Designing a nanobody against a helix-turn-helix regulator

The target is a helix-turn-helix transcriptional regulator from Lactobacillaceae, or possibly one domain of it. The binder is a nanobody of 115 residues, numbered sequentially along the chain rather than by an antibody convention.

Target sequence: MIVSCIKPKRVNLERIKELREKNNLTKSKMAQLMGFKTTEKYSRRESGEYSFQVDELPVLSEIFHVKIEKFFE

Starting binder: QVQLQESGGGLVQAGGSLRLSCAASGSFSDIDLNTWYRQAPGKQREWVATMYTEDVANYASSVEGRFTLSRDNAKNTVYLQMNSLKPEDTAVYYCNLLQNMRKYWGQGTQVTVSS

The predicted pose of the binder on its target:
Amino acid sequence: MIVSCIKPKRVNLERIKELREKNNLTKSKMAQLMGFKTTEKYSRRESGEYSFQVDELPVLSEIFHVKIEKFFE
Amino acid sequence: QVQLQESGGGLVQAGGSLRLSCAASGSFSDIDLNTWYRQAPGKQREWVATMYTEDVANYASSVEGRFTLSRDNAKNTVYLQMNSLKPEDTAVYYCNLLQNMRKYWGQGTQVTVSS
Repeated sequence: MIVSCIKPKRVNLERIKELREKNNLTKSKMAQLMGFKTTEKYSRRESGEYSFQVDELPVLSEIFHVKIEKFFE
Repeated sequence: QVQLQESGGGLVQAGGSLRLSCAASGSFSDIDLNTWYRQAPGKQREWVATMYTEDVANYASSVEGRFTLSRDNAKNTVYLQMNSLKPEDTAVYYCNLLQNMRKYWGQGTQVTVSS
């Protein structure tokens, strides 16, 4: 009998970067759209230095018009 | 406070074209994001297109290649050029504007495409 586990999925930062670049959006514009006070707050999330918070992913979904599951590996 | 005025809807034959306008008024000076949605009778509202900057837009696959967004920043007006219209494009079209993290909606404009 094979025991299966629910596998955690990681946020796909490269996919988020690709979506931003495909739409010719700067990190500064992303910070503005997400309500971050500084561009650095967005940049640290996209680089992986800081995690996107769970309630920030729906904002990305609205910005890019893709389903939230598209932001996971 | 932003007030939106949509215009340009109407009746058109299949294969024809329409240009929708969404003009913002009041104290609103810049548009952060413009999104168009549409809703056909008995269906859920669906995303049509989003303009992120004057030169950058993204489109739903059902309209890509046929619809084009543009804007006139001096007038705080965005345009949705709709070409090669099909009966399935029949819907009420809604303009949405984002400014300072607030969303503003227009009242909708009817587009009817006859075969």

The site on the target is mostly helical, with Asn24, Leu25, Gly35 and His65 contributed by loops. It mixes nonpolar residues (Leu33, Met34, Val59, Ile63, Phe64) with polar and charged ones (Lys22, Asn23, Lys29, Gln32, Asp55, Glu62).

All structures and binding outcomes here come from a prediction model, not from measurement. Each variant is made from the best design so far, called the parent sequence, and mutations are always in the binder. The starting binder has no reliable placement on the target.

1. We begin with tyrosine 52 to arginine and asparagine 58 to aspartate in CDR2, and methionine 101 to arginine in CDR3. None has known partners. This binder is predicted to underperform the parent sequence. It too lacks a reliable placement, so contacts cannot explain the loss.

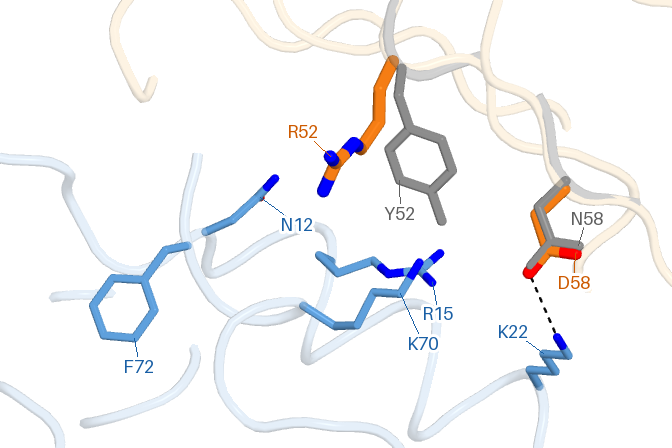
Tyrosine 52 to arginine and asparagine 58 to aspartate near target Arg15, Lys22 and Phe72, with the old binder overlaid on the new pose (old side chains gray, new orange, target residues blue). Here and below, any dashes link polar atoms that lie close in one sampled model; the text counts only contacts that most of the models share.

2. Aspartate 32 to asparagine removes a negative charge from CDR1, where the contacts are still undefined. The predicted consequence for complex formation is essentially no difference. The placement stays uncertain, and the aspartate is kept.

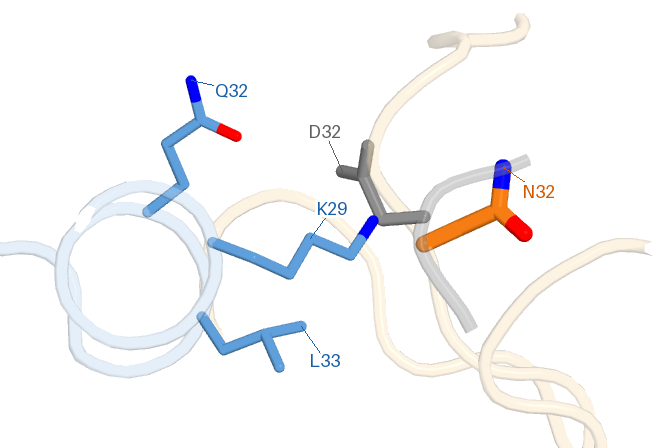
Aspartate 32 to asparagine, with target Lys29, Gln32 and Leu33.

3. Leucine 33 to phenylalanine, asparagine 58 to glycine and leucine 98 to asparagine alter one residue in each CDR, again without known partners. The variant is predicted to lose affinity. No dependable complex emerges to show why, and the parent sequence stands.

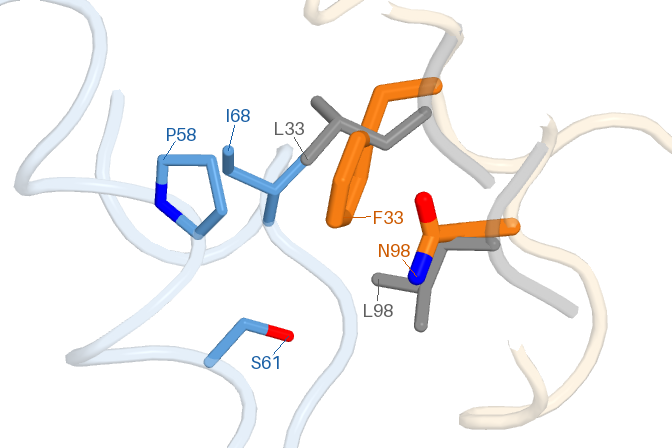
Leucine 33 to phenylalanine and leucine 98 to asparagine near target Pro58, Ser61 and Ile68, with the old binder overlaid on the new pose.

4. Threonine 50 to histidine replaces a small CDR2 residue whose partners are undefined. After this mutation, the binder shows a predicted gain in affinity and becomes the parent sequence. The model now settles on a placement, with His50 grazing target Ile63, Phe64 and His65. Such light contact hardly explains the gain, though the ring may help to select an orientation.

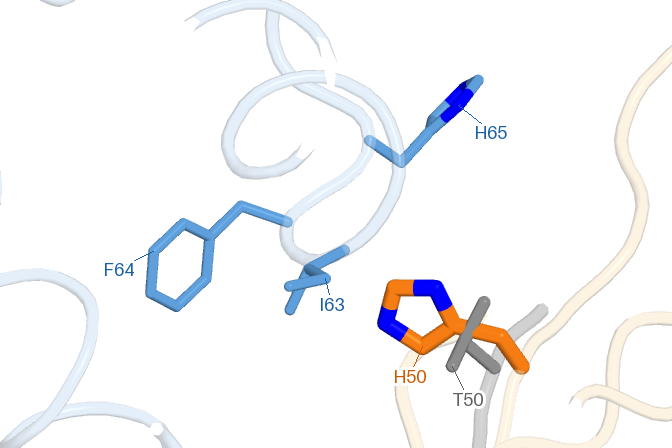
Threonine 50 to histidine, with target Ile63, Phe64 and His65.

5. Next come aspartate 32 to tyrosine and methionine 101 to arginine. The Asp32 backbone hydrogen-bonds to target Lys29, and Met101 lies against target Met34, Gly35 and Val59. This binder is predicted to outperform the parent sequence, and both mutations are carried forward.

Tyr32 only brushes target Leu33. Arg101 rests on target Met34 and Val59 and forms a backbone-to-backbone hydrogen bond with target Leu33. Elsewhere, binder Ile31 settles against target Lys29, Gln32 and Leu33, while binder Tyr52 gives up its contacts with Lys29 and Leu33. The loops appear to reseat, and neither mutation can be credited alone.

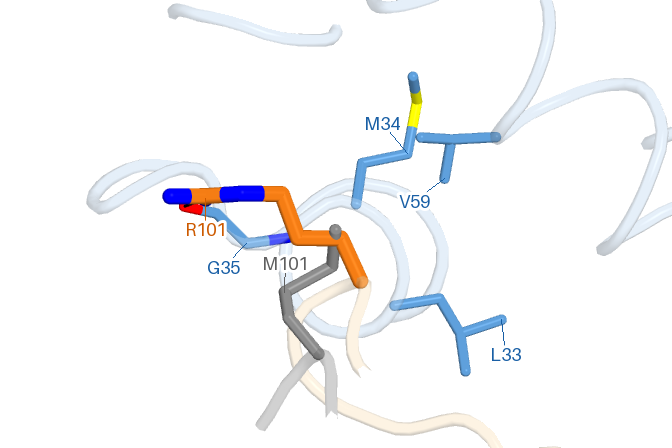
Methionine 101 to arginine, with target Leu33, Met34, Gly35 and Val59.

6. Valine 56 to threonine puts a hydroxyl on a CDR2 residue that leans on target Asn23. The computed effect on binding is negligible, so valine stays. Thr56 keeps that contact and adds a hydrogen bond to target Asn24, which perhaps only replaces one made with water.

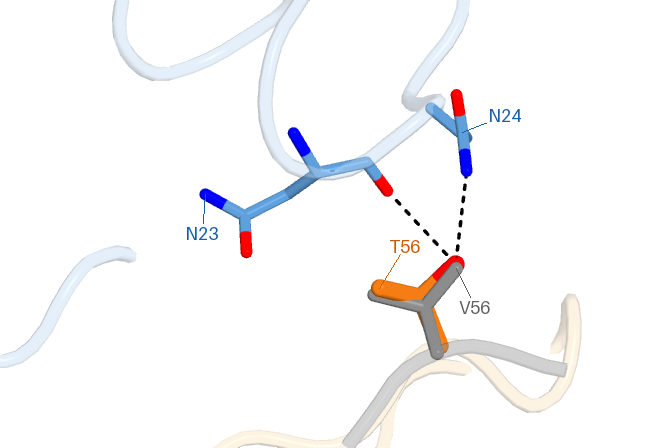
Valine 56 to threonine, with target Asn23 and Asn24.

7. This variant combines tyrosine 52 to phenylalanine, asparagine 58 to aspartate and asparagine 100 to phenylalanine. Tyr52 sits against target Asn23, Leu25 and Ile63 and hydrogen-bonds to the Ile63 backbone. Asn58 hydrogen-bonds to target Asn23, and Asn100 pairs backbones with target Gln32. The variant is predicted to lose a great deal of affinity.

Phe52 keeps its packing and reaches target Leu33, but has no hydroxyl to bond with. Asp58 makes no lasting contact, while Phe100 keeps the backbone bond and lies on target Gln32 and Gly35. The added packing probably fails to repay the missing hydrogen bonds.

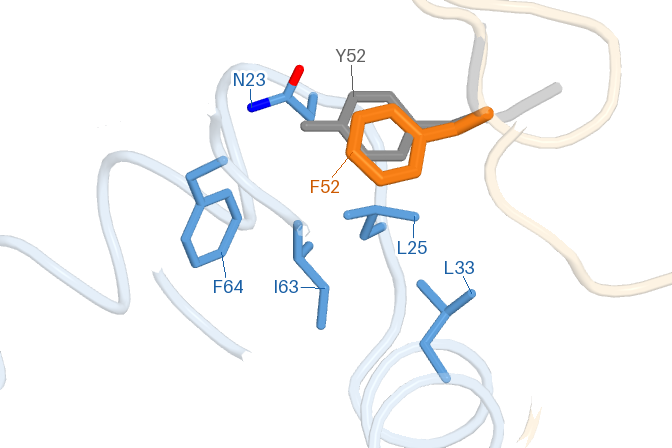
Tyrosine 52 to phenylalanine, with target Asn23, Leu25, Leu33 and Ile63.

8. Tyrosine 52 to tryptophan and asparagine 100 to serine change the residues bonded to the backbones of target Ile63 and Gln32. The binder then shows a large predicted loss in affinity. Trp52 packs broadly and hydrogen-bonds to target Asn23 instead of Ile63, and Ser100 merely skims target Gln32, Leu33 and Gly35. Either lost bond could contribute.

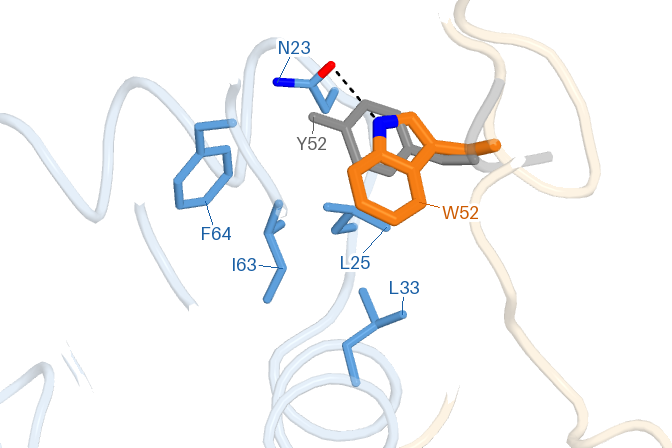
Tyrosine 52 to tryptophan, with target Asn23, Leu25, Leu33 and Ile63.

9. Leucine 33 to histidine and tyrosine 52 to arginine replace two residues that rest on target Ile63. This binder is predicted to underperform the parent sequence badly, and it no longer docks reliably. Polar or charged groups plausibly suit this nonpolar patch poorly, since burying them strips away their water.

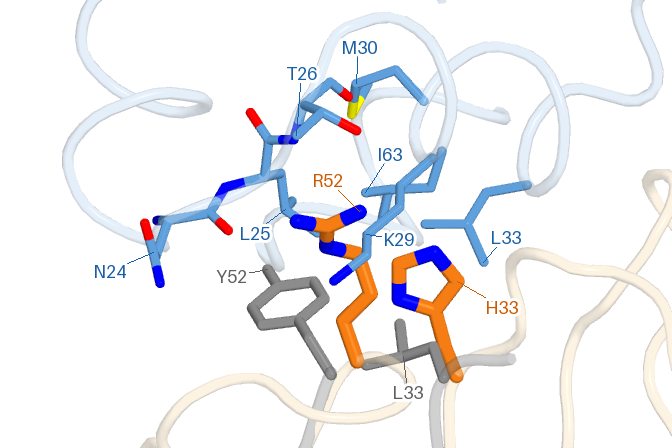
Leucine 33 to histidine and tyrosine 52 to arginine near target Leu25, Leu33 and Ile63, with the variant overlaid on the earlier design's pose.

10. Tyrosine 52 to valine, made alone, removes the ring and hydroxyl that meet target Ile63. The modelled consequence for binding is a loss. Val52 still touches target Asn23 and Leu25 but seems too short to reach Ile63. New packing of binder His50 on target Phe64 does not compensate.

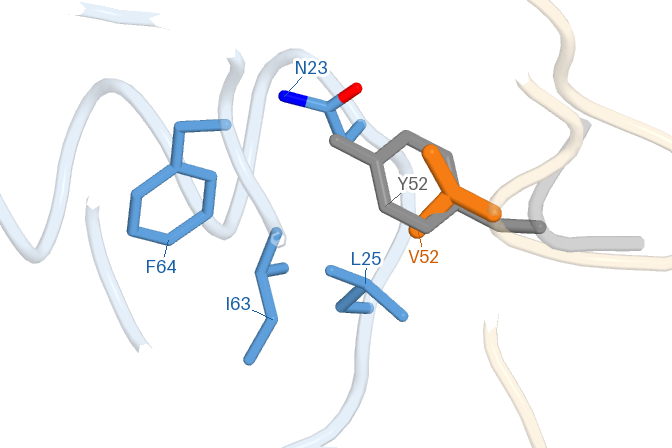
Tyrosine 52 to valine, with target Asn23, Leu25, Ile63 and Phe64.

11. Leucine 33 to phenylalanine and valine 56 to leucine enlarge the residues touching target Ile63 and Asn23, respectively. The variant is expected to lose much of its affinity, and its placement becomes uncertain. Crowding at Ile63 is a possible cause, but the two mutations cannot be separated.

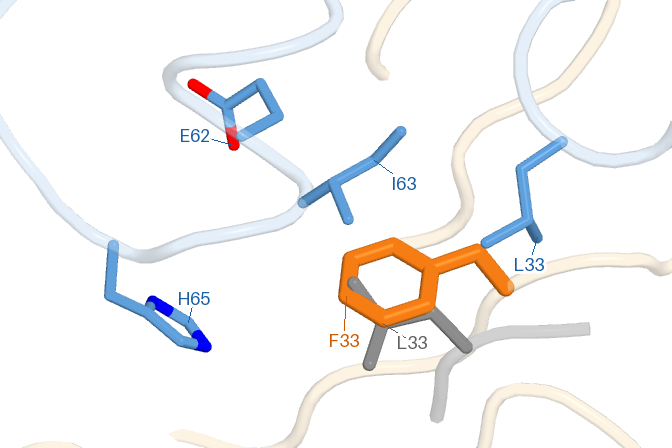
Leucine 33 to phenylalanine, with target Leu33, Glu62, Ile63 and His65.

12. Valine 56 to phenylalanine alters the contact with target Asn23, and arginine 101 to lysine alters the residue at target Leu33, Met34 and Val59. The binder shows predicted parity with the parent sequence, which is retained. Phe56 spreads over target Lys22, Asn23 and Asn24. Lys101 loses Met34 but keeps Val59 and the backbone bond to Leu33. Position 56 apparently has room for bulk, which casts more suspicion on position 33 in variant 11.

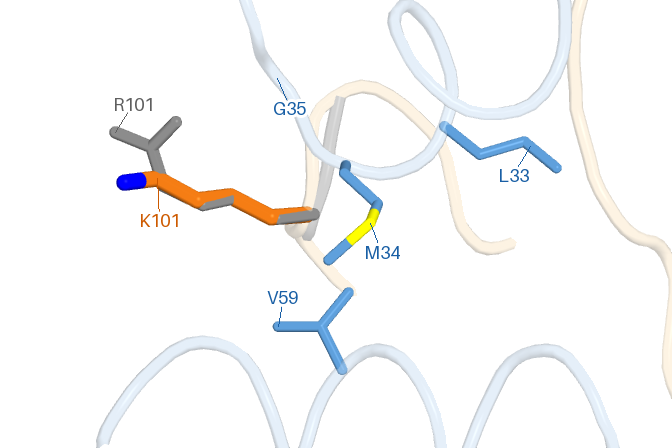
Arginine 101 to lysine, with target Leu33, Met34, Gly35 and Val59.

13. Now take tyrosine 32 to asparagine, leucine 33 to isoleucine and tyrosine 52 to valine. The first residue brushes target Leu33, and the other two meet target Ile63. This binder is predicted to fall far short of the parent sequence.

Asn32 still brushes target Leu33 and Ile33 touches target Glu62 and Ile63, but Val52 holds only target Leu25. New contacts appear, including a salt bridge from binder Asp55 to target Lys29, yet binder Asn100 and Arg101 both lose their backbone bonds. That detachment may explain why the predicted loss exceeds that of Val52 alone.

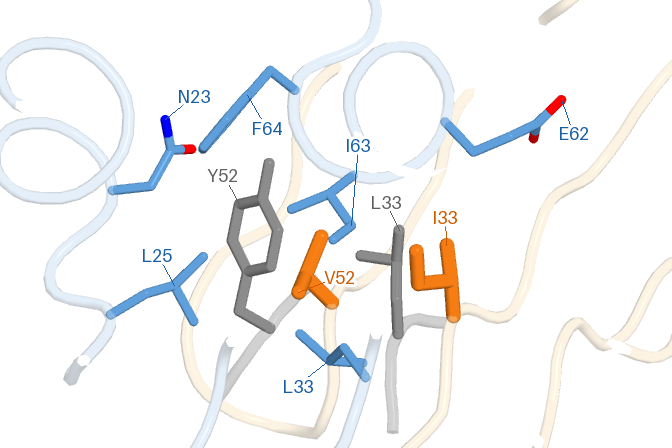
Tyrosine 52 to valine and leucine 33 to isoleucine, with target Leu25, Glu62 and Ile63.

14. This variant carries isoleucine 31 to serine, leucine 33 to glycine and asparagine 58 to leucine. Ile31 lies against target Lys29, Gln32 and Leu33, binder Leu33 against target Ile63, and Asn58 bonds to target Asn23. The computed consequence is a large loss of binding, with no dependable placement. Stripping nonpolar surface from CDR1 while removing a hydrogen-bonding group probably leaves too little to hold on with.

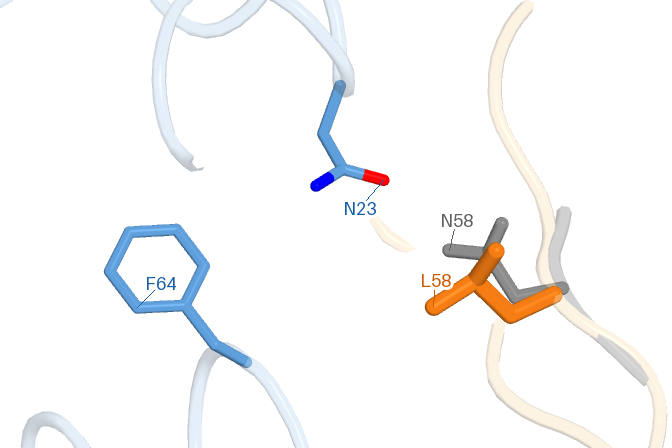
Asparagine 58 to leucine near target Asn23 and Phe64, with the variant overlaid on the earlier design's pose.

15. Isoleucine 31 to tyrosine, tyrosine 32 to histidine and leucine 33 to tyrosine rebuild the CDR1 stretch facing target Lys29, Gln32, Leu33 and Ile63. The variant is predicted to lose affinity sharply, and the model cannot place it with confidence. Large rings may not fit where compact aliphatic side chains sat.

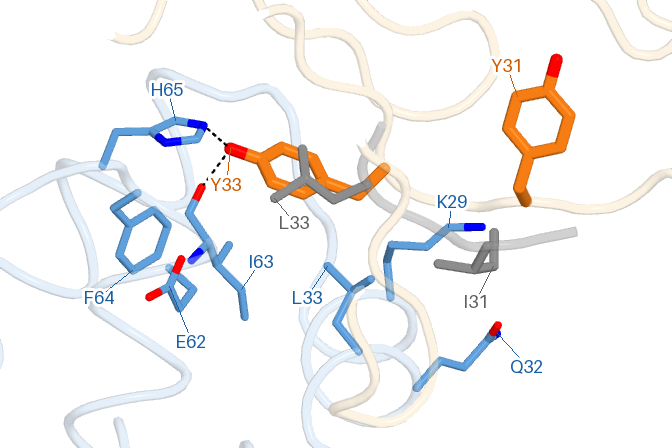
Isoleucine 31 to tyrosine and leucine 33 to tyrosine, with target Lys29, Gln32, Leu33 and Ile63.

16. Arginine 101 to tyrosine changes the residue that rests on target Met34 and Val59 and pairs backbones with target Leu33. The binder then shows a large predicted loss in affinity. Tyr101 keeps Val59 and bonds to the backbone of target Asp55, and binder Thr53 meets target Lys29. However, the backbone bonds at binder positions 100 and 101 both disappear, suggesting that the rigid ring displaces CDR3.

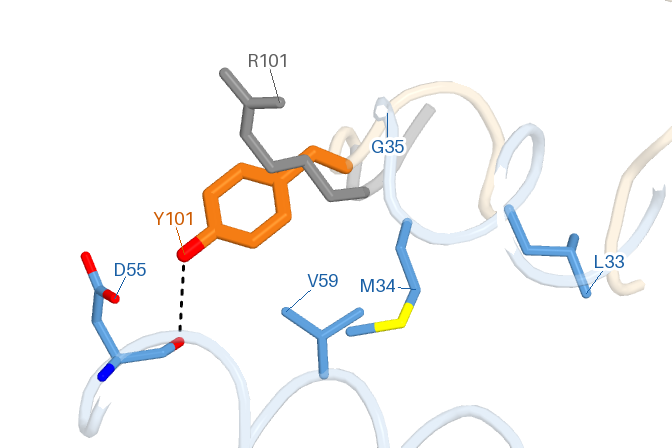
Arginine 101 to tyrosine, with target Leu33, Met34, Asp55 and Val59.

17. Tyrosine 52 to tryptophan returns on its own, replacing the residue bonded to the target Ile63 backbone. This binder is predicted to underperform the parent sequence by a wide margin. Trp52 keeps the packing but again bonds to target Asn23 instead, and binder Asn100 loses its bond to target Gln32. Tryptophan alone thus suffices for a loss like that of variant 8, perhaps by shifting the whole binder.

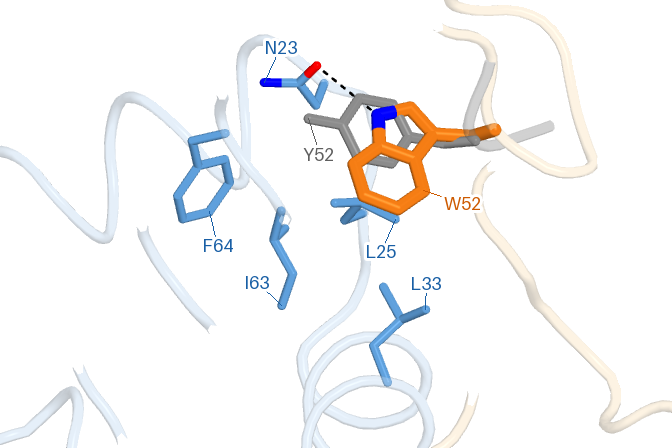
Tyrosine 52 to tryptophan, with target Asn23, Leu25 and Ile63.

18. Arginine 101 to glycine deletes the side chain lying on target Met34 and Val59. The predicted consequence for complex formation is no real difference, and arginine stays. Gly101 retains just the backbone bond to target Leu33. Since lysine also preserves this bond and tyrosine breaks it, the backbone seems to matter more here than the side chain.

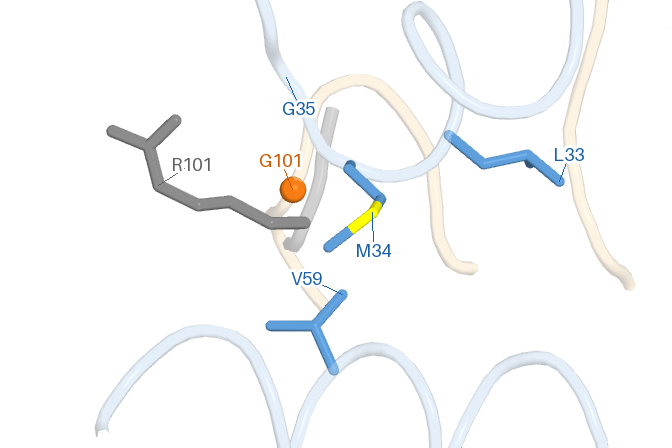
Arginine 101 to glycine, with target Leu33, Met34, Gly35 and Val59.

19. This variant combines isoleucine 31 to valine, histidine 50 to threonine and lysine 103 to serine. Ile31 touches target Lys29, Gln32 and Leu33, His50 grazes target Ile63, Phe64 and His65, and Lys103 forms a salt bridge with target Glu62. The variant is predicted to gain affinity and becomes the parent sequence.

Val31 keeps the same partners, the restored Thr50 packs against and hydrogen-bonds to target His65, and Ser103 hydrogen-bonds to target Glu62. Binder Leu33 now reaches target Leu33, binder Thr35 meets target His65, and binder Arg101 gains a salt bridge to target Asp55. Smaller side chains may allow a closer fit, though no single mutation can be credited. The histidine that helped in variant 4 is dispensable in this setting.

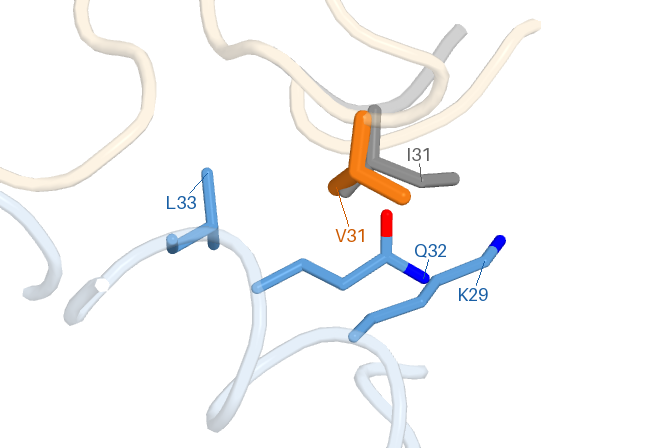
Isoleucine 31 to valine, with target Lys29, Gln32 and Leu33.

Variant 19 is the best design overall, with a confidently modelled interface and predicted binding far better than at the start. It differs from the starting binder at Val31, Tyr32, Arg101 and Ser103.

Final binder: QVQLQESGGGLVQAGGSLRLSCAASGSFSDVYLNTWYRQAPGKQREWVATMYTEDVANYASSVEGRFTLSRDNAKNTVYLQMNSLKPEDTAVYYCNLLQNRRSYWGQGTQVTVSS

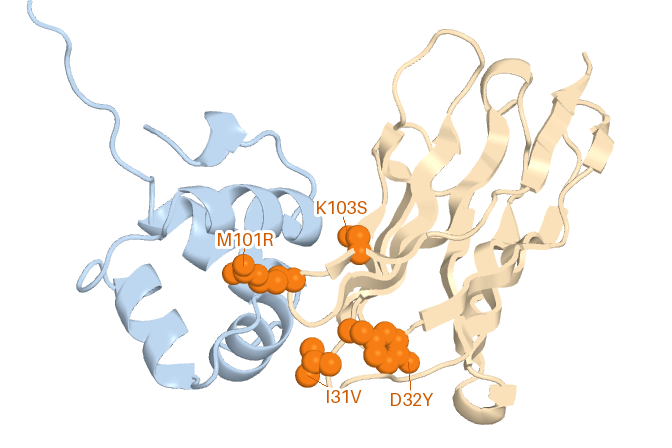
The whole final complex, with the target pale blue, the binder pale orange and side chains that differ from the start as orange spheres.

What does this target want? The predictions favor tyrosine at binder position 52, where it covers target Asn23, Leu25 and Ile63 and bonds to the Ile63 backbone. They also favor compact aliphatic residues around the target's nonpolar patch: Val31 and Leu33 on target Leu33, and Leu33 and Leu98 on target Ile63. Every variant that replaces binder Leu33 fares worse, although each carries other mutations too.

In CDR3, the predictions favor a residue at 101 that preserves backbone pairing with target Leu33, and arginine can also reach target Asp55. In the best design, binder Thr35, Thr50 and framework Trp47 gather around target His65, and the small polar Ser103 meets target Glu62. Binder position 56 appears tolerant.

The predictions argue against a smaller, larger or charged residue at 52, tyrosine at 101, and combinations that make positions 31 and 33 much bulkier or much smaller. Added contacts do not appear to repay the loss of hydrogen bonds to the target's backbone.